# Shaping a nanobody against a CHC2-type zinc finger protein

Our target is a zinc finger CHC2-type domain-containing protein from Prevotella sp. HMSC073D09.

Target sequence: MTLDEIKAISIKDYLGSMSIYPIKNYGYYGMYKSPFRNEHTPSFKVDYNQNLWYDFALDEGGSLIDLVMKLHRDIQ

Starting nanobody, numbered sequentially along the chain: QVQLQESGGGLVQAGGSLRLSCAASGGDLGLIVMGWFRQAPGKEREFVAASFQMKDKTYYADSVRGRFTISRDNAKNTVYLEMNSLKPEDTAVYYCAAVSNARGAGRSPEDYSFWGQGTQVTVSS

Predicted complex (target, then binder):
């Protein structure tokens, strides 16, 4: 799998493979409970067109690669 | 790896208008923040405006608020700076900047990873 193929994997599909689904969809983006913590109010935005995420509680965001790296680091 | 190319600079009379464009190409084009900085001779590079699309927010330096408008076309990976009511003190080299991940608002040059070569804007009195 090439780097370009990895970059093309949607964040929505990645999260779905982990049974993580948006709480509410607004068409081109969805709001999720953050995958970084246990919370009740969704604060994690995924833009499906740009394939980017943003965590409003942490005030940070990035690409799928950044998401995977952060989830891997937090588990360890 | 990401390349930014500015265009639209030039010479304009005070009170006039210009529109700058900055197209991004190459590399990872998931750019969370795109913005503009400027540098006049003998001065430090200063923040002008930024578009933080994921927050639906735009940010402006106080000196340009109300006169300049930043906008972004994500389909073209392009950011624009519409400059109205131009003053001689707006004369500078304008630089496009971008970053693929972010913390905060992106008001400092250190917040950005990718830079264009700059385009000259000269406002005559």
């Amino acid at each position: 799998m090439t780097l370009d193929e990895i970059k093309a994997i949607s964040i929505k599909d990645y999260l779905g493979s982990m049974s993580i689904y948006p709480i509410k969809n607004y068409g081109y983006y969805g709001m999720y409970k953050s995958p970084f913590r246990n919370e009740h109010t969704p604060s994690f935005k995924v833009d499906y067109n740009q394939n980017l995420w943003y965590d409003f509680a942490l005030d940070e965001g990035g690409s799928l690669i950044d998401l995977v790296m952060k989830l891997h680091r937090d588990i360890q | 790896q990401v390349q930014l190319q500015e265009s639209g600079g030039g010479l304009v009379q005070a009170g006039g208008s210009l529109r700058l464009s900055c197209a991004a190409s190459g590399g990872d084009l998931g750019l969370i923040v795109m913005g503009w900085f400027r540098q006049a001779p003998g001065k430090e590079r200063e923040f002008v405006a930024a578009s933080f699309q994921m927050k639906d927010k735009t940010y402006y330096a106080d000196s340009v608020r109300g006169r300049f408008t930043i906008s972004r076309d994500n389909a073209k990976n392009t950011v624009y700076l519409e400059m109205n009511s131009l003053k001689p003190e707006d004369t500078a080299v304008y630089y496009c900047a971008a970053v693929s991940n972010a913390r905060g608002a992106g008001r400092s040059p250190e917040d950005y990873s990718f830079w264009g070569q700059g385009t000259q804007v000269t406002v005559s009195s």

Every structure and outcome here is a computed prediction, and none has been measured.

## The CDR3 loop and its CDR1 partners

We begin with two substitutions in the binder: aspartate 28 to glycine in CDR1, and glycine 104 to aspartate in CDR3. The old residues only graze the target's Ser63 and Asp59, respectively. Carrying both, the complex appears less stable than the starting one. No reliable pose emerges. Placing an aspartate beside the target's Asp59 may cause repulsion, but either change could be responsible.

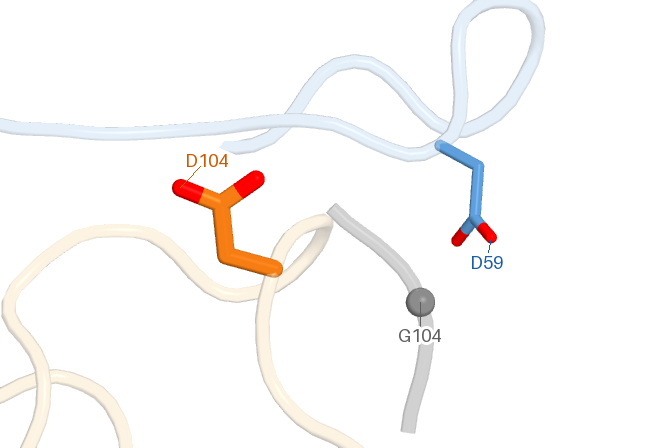
Glycine 104 to aspartate near the target's Asp59, overlaid on the earlier pose, with old side chains gray, new ones orange and target residues blue. These views use one predicted model apiece and draw its polar contacts as dashes; a bond that most other predictions lack is treated as absent in the text.

Round two changes arginine 103 to lysine, where the arginine lies against the target's Glu60 and forms a salt bridge. The substitution is predicted to disfavor binding, and the pose becomes uncertain. The positive charge remains, so perhaps arginine's reach matters in this version of the loop.

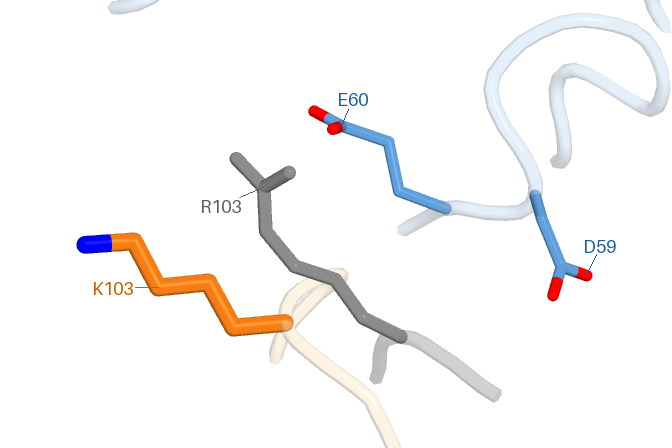
Arginine 103 to lysine, overlaid on the earlier pose, with the target's Asp59 and Glu60.

Next come leucine 29 to asparagine and asparagine 101 to histidine. Leu29 has no lasting contact, while Asn101 hydrogen-bonds to the target's Asp66. I'd call the pair a predicted winner, and it becomes our working design. Asn29 rests against the target's Ser63, and His101 hydrogen-bonds to both Glu60 and Asp66. The binder's Asp28 also gains a salt bridge to the target's Lys7. Histidine's two ring nitrogens plausibly suit the acidic pair, though we can't divide the credit.

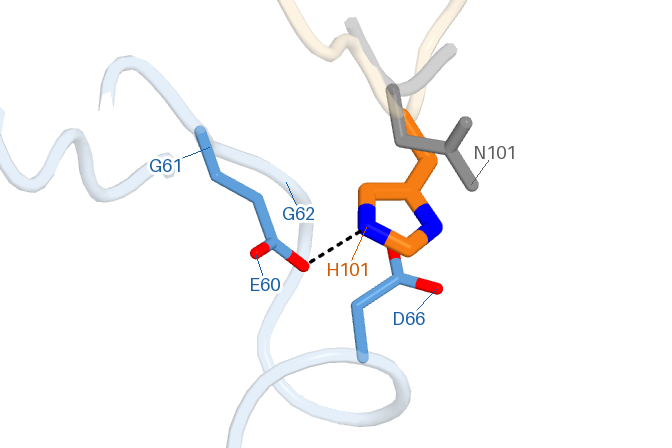
Asparagine 101 to histidine, with the target's Glu60, Gly61, Gly62 and Asp66.

## Around the target's Tyr54, Gly61 and Asp66

Round four combines lysine 55 to isoleucine, in CDR2, with serine 100 to arginine, in CDR3. Lys55 lies against the target's Tyr54 and Phe56 and pairs with Asp59; Ser100 merely brushes the surface around Ser63. This variant is predicted to be a much weaker binder than the working design, and it finds no dependable pose. Isoleucine cannot make the salt bridge, which is one possible cause.

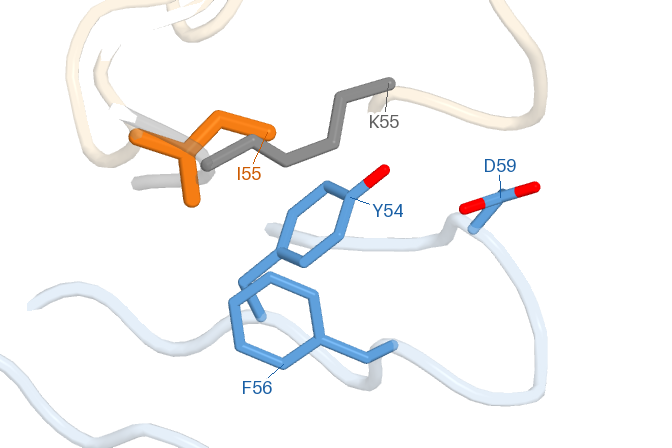
Lysine 55 to isoleucine, with the target's Tyr54, Phe56 and Asp59.

Now take isoleucine 32 to leucine together with arginine 103 to lysine. Ile32 sits against the target's Gly61, and Arg103 pairs with Glu60 but also lies near the target's like-charged Arg73. The prediction is an improvement on the working design, so we keep both. Leu32 still covers Gly61. Lys103 retains the salt bridge, adds a hydrogen bond to the target's Leu58 backbone and avoids Arg73. The binder's Gly30 gains a backbone hydrogen bond with the target's Gln50. Since lysine alone lost in round two, its value seems to depend on its surroundings.

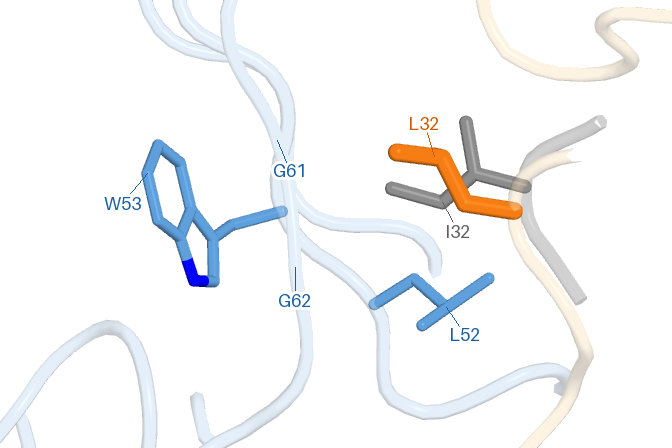
Isoleucine 32 to leucine, with the target's Leu52, Trp53, Gly61 and Gly62.

Round six changes histidine 101 to arginine. The histidine hydrogen-bonds to the target's Glu60 and nestles against Gly62 and Asp66. The change decreases predicted affinity. Arginine forms salt bridges with both acids but gives up Gly62, so the compact ring's fit may matter more than extra charge pairing.

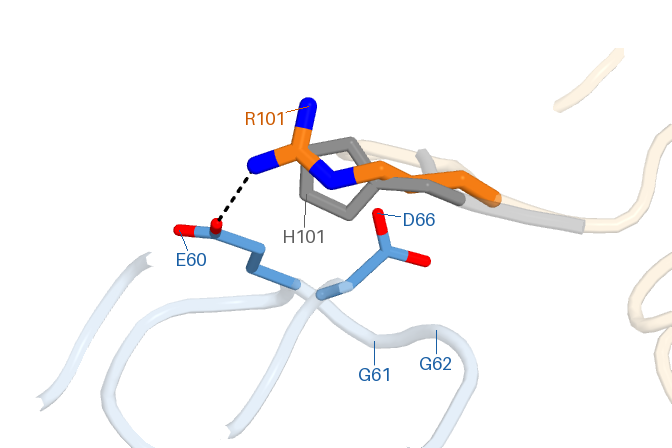
Histidine 101 to arginine, with the target's Glu60, Gly61, Gly62 and Asp66.

## The target's N-terminal helix

We turn to aspartate 28 to leucine, at a position that by now only skims the target's Lys7. With this substitution, the modelled complex appears more stable, and we carry it forward. Leu28 settles against the target's Asp4. It probably offers the helix some nonpolar contact without bringing a second negative charge near Asp4.

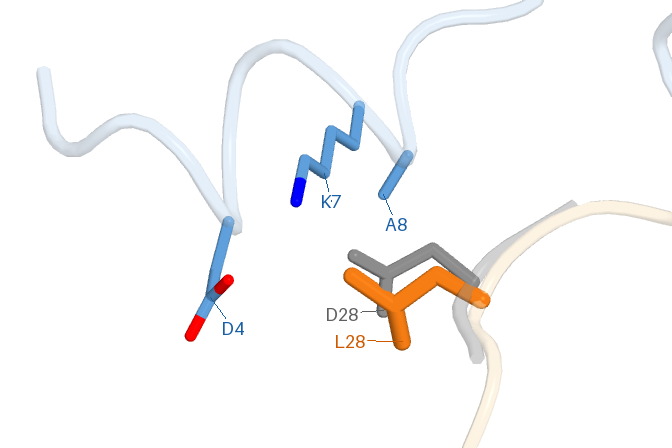
Aspartate 28 to leucine, with the target's Asp4, Lys7 and Ala8.

## The target's strands and the loops facing them

Round eight pairs aspartate 56 to glycine with serine 100 to alanine. Asp56, which initially paired with the target's Lys45, now has no persistent contact, and Ser100 touches only lightly around Ser63 and Asp66. Together these substitutions are predicted to strongly disfavor binding. No trustworthy pose results, and such faint contacts don't explain why.

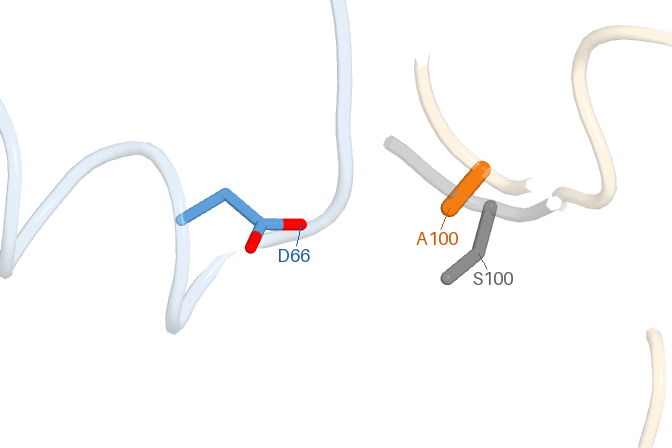
Serine 100 to alanine, overlaid on the earlier pose, with the target's Asp66.

Consider leucine 32 to proline with phenylalanine 52 to tyrosine. Leu32 covers the target's Gly61, and Phe52 leans on Tyr54. I'd call this pair a heavy loser in predicted binding. Pro32 contacts the target's Leu52 instead, the binder's Tyr52 makes no lasting contact, and its His101 leaves the target's Gly62. Proline may distort CDR1, or the added hydroxyl may fit poorly.

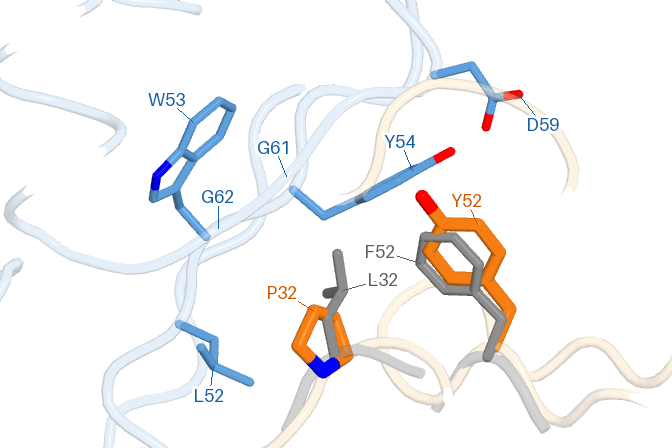
Leucine 32 to proline and phenylalanine 52 to tyrosine, with target residues including Leu52, Tyr54 and Gly61.

Round ten changes methionine 34 to valine, at a CDR1 position with no steady hold on the target. The variant is predicted to be a weaker binder than the working design. Valine makes no lasting contact either, yet the binder's Leu28 loses the target's Asp4, and Asn29 trades hydrogen bonds to Lys7 and Asn51 for one to Gln50. Methionine may support the loop from within.

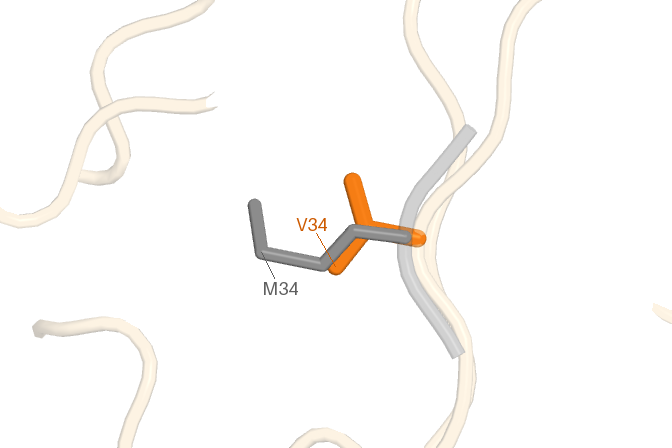
Methionine 34 to valine, with no target residue close enough to draw.

Next is methionine 54 to isoleucine. This CDR2 methionine spreads across the target's Lys45, Asp47, Leu52, Trp53 and Tyr54, and makes a backbone hydrogen bond to Lys45. The predicted result is a large regression. Isoleucine keeps the hydrogen bond and most neighbors but no longer lies against Lys45, and CDR1 loses its contacts with the target's Asp4, Lys7 and Asn51. A long, flexible chain seems to fit these strands better than a shorter, branched one.

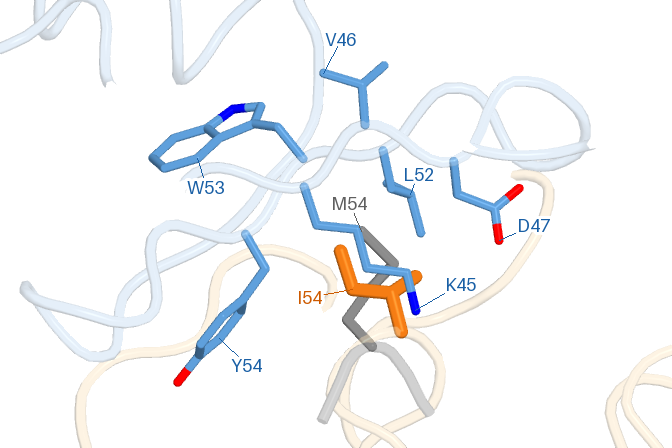
Methionine 54 to isoleucine, with the target's Lys45, Val46, Asp47, Leu52, Trp53 and Tyr54.

## Either side of the target's Ser63

Round twelve brings asparagine 29 to phenylalanine and histidine 101 to asparagine. Asn29 hydrogen-bonds to the target's Asn51 and Lys7 backbone, while His101 engages Glu60, Gly62 and Asp66. These changes sharply decrease predicted affinity. The pose shifts, Phe29 finds no stable partner, and Asn101 hardly reaches the target. Removing polar contacts from two loops at once probably unseats the binder.

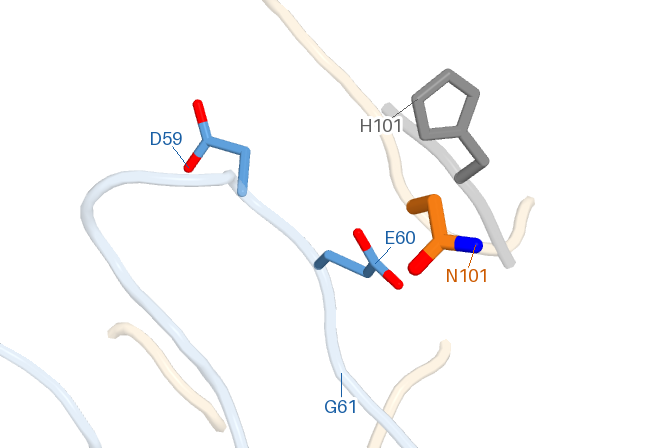
Histidine 101 to asparagine, with the old binder overlaid on the new pose beside the target's Asp59, Glu60 and Gly61.

Now we try valine 99 to serine with serine 100 to arginine. Val99 has no regular target contact, and Ser100 only brushes the region around Ser63. Carrying both, the modelled complex appears more stable, and this becomes the working design. Ser99 stays off the target, while Arg100 lies against Ser63 despite the nearby positive Lys7. The binder's Leu32, Gln53 and Met54 gain contacts with the target's Tyr54, Leu52 and Val46, respectively, though its Phe52 leaves Tyr54. The gain may come from this resettling. Arg100 also featured in round four's loss, so it is no guarantee by itself.

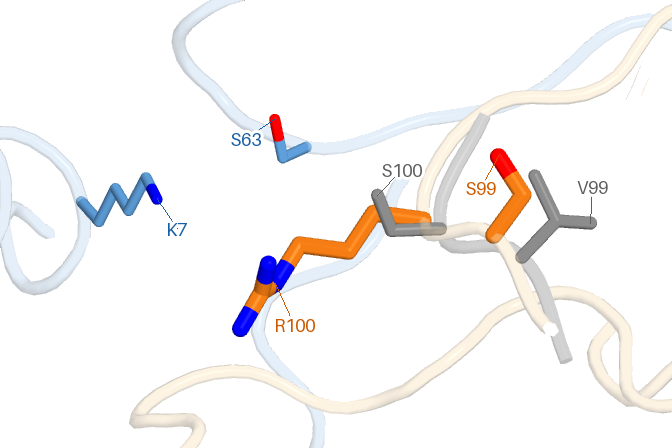
Serine 100 to arginine and valine 99 to serine, with the target's Lys7 and Ser63.

## Backbone contacts at Gln50 and along Leu58 to Gly62

Round fourteen combines glycine 30 to arginine with leucine 32 to tyrosine. Gly30 shares a backbone hydrogen bond with the target's Gln50, and Leu32 rests on Tyr54 and Gly61. The pair is predicted to strongly disfavor binding. Tyr32 keeps those neighbors, but Arg30 loses the hydrogen bond, and the binder's Lys103 loses its bonds to the target's Leu58 and Glu60. The added bulk may push the loops out of place.

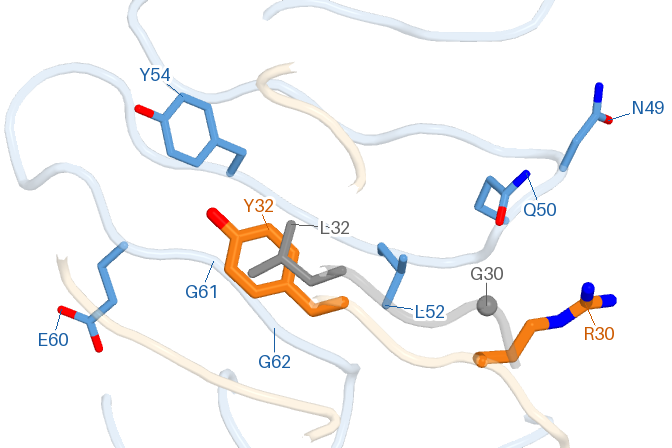
Leucine 32 to tyrosine and glycine 30 to arginine, with target residues including Gln50, Tyr54 and Gly61.

Then come histidine 101 to threonine and lysine 103 to arginine. Both old residues bond to the target's Glu60, and Lys103 also reaches the Leu58 backbone. I'd call this a loser for predicted binding, by a wide margin. Thr101 still touches the target's Gly62 and Asp66, but Arg103 makes only glancing contact. Neither now bonds to Glu60, which is the likely cost.

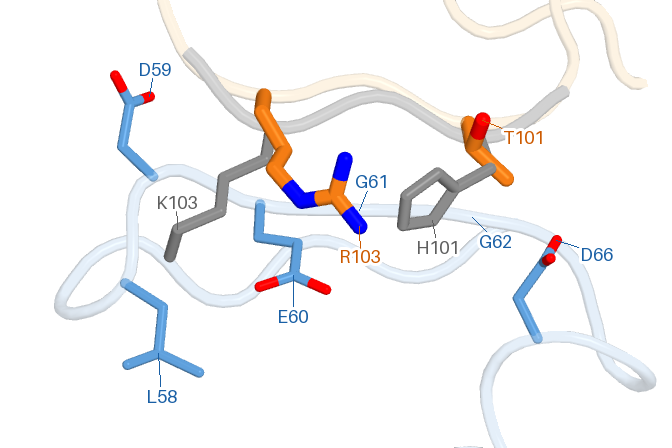
Histidine 101 to threonine and lysine 103 to arginine, with the target's Leu58 through Gly62 and Asp66.

Round sixteen changes leucine 31 to glycine, where leucine just grazes the target's Gln50 and Leu52. The variant is expected to bind far more weakly than the working design. Glycine grazes the same residues, but the binder's Gly30, Gln53 and Met54 lose contacts with the target's Gln50, Leu52 and Val46, respectively. Leucine probably braces the loops that do the touching.

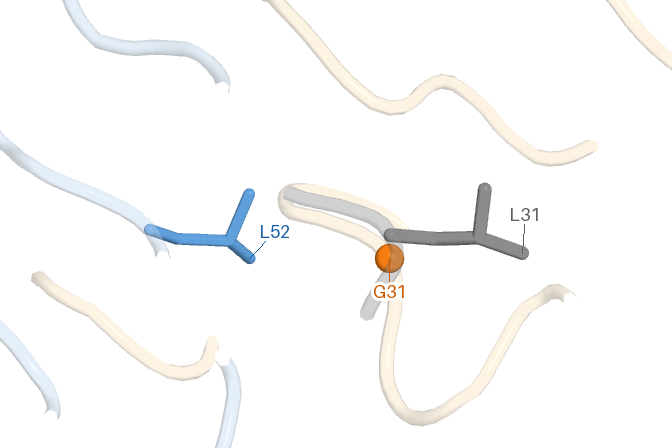
Leucine 31 to glycine, with the target's Leu52.

Round seventeen pairs asparagine 29 to aspartate with glycine 104 to alanine. Asn29 now sits loosely by the target's Gln50, Asn51 and Ser63, while Gly104 makes a backbone hydrogen bond with Asp59. The prediction is a steep regression. Asp29 contacts the target's Lys7, Ala104 loses the backbone bond, and CDR2 loosens from Gln50, Leu52 and Val46. As in round one, position 104 may have no room for a side chain, though neither round isolates it.

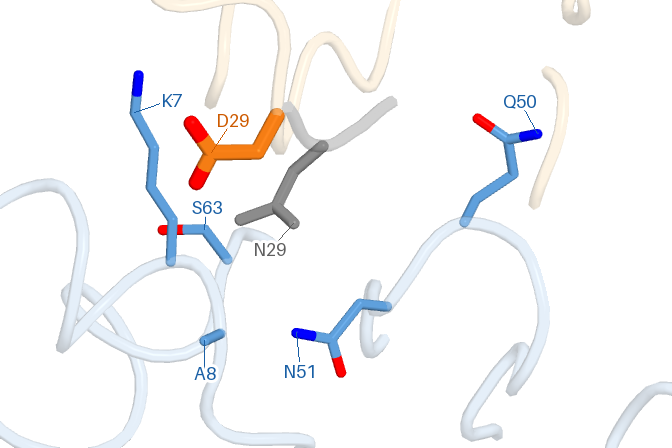
Asparagine 29 to aspartate, with the target's Lys7, Ala8, Gln50, Asn51 and Ser63.

## What this target wants

The best design is the one from round thirteen, carrying Leu28, Asn29, Leu32, Ser99, Arg100, His101 and Lys103. It is predicted to bind far better than the starting nanobody, with a confidently modelled interface.

Its sequence: QVQLQESGGGLVQAGGSLRLSCAASGGLNGLLVMGWFRQAPGKEREFVAASFQMKDKTYYADSVRGRFTISRDNAKNTVYLEMNSLKPEDTAVYYCAASRHAKGAGRSPEDYSFWGQGTQVTVSS

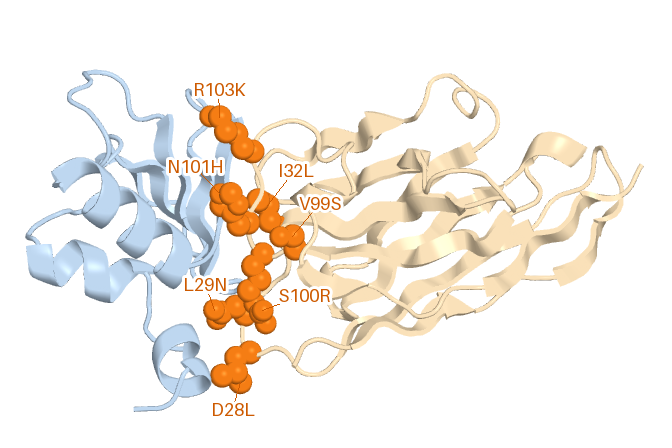
The final complex, with the target pale blue, the binder pale orange and side chains that differ from the start as orange spheres.

On the target's strands, the predictions favor a flexible, nonpolar methionine at binder position 54 and a medium-sized leucine at 32, covering Tyr54 and Gly61. The binder's Gln53 adds a hydrogen bond to the target's Gln50.

Facing the target's acidic Asp59, Glu60 and Asp66, they favor lysines at binder positions 55 and 103 and a compact hydrogen-bonding histidine at 101. Arginine at 100, accompanied by Ser99, lies against the target's Ser63. The binder's Gly30, Ala102 and Gly104 bond backbone to backbone with the target's Gln50, Gly61 and Asp59, so small residues look safest there. Leucine is preferred to aspartate at 28, though its contact with the target's Asp4 doesn't persist.

The predictions argue against branching at binder position 54, arginine at 101, and trimming Leu31 or Met34, which seem to support the interface while hardly touching the target. They also caution against combinations that add bulk at 30 and 32 or give up the bonds to the target's Asp59 and Glu60.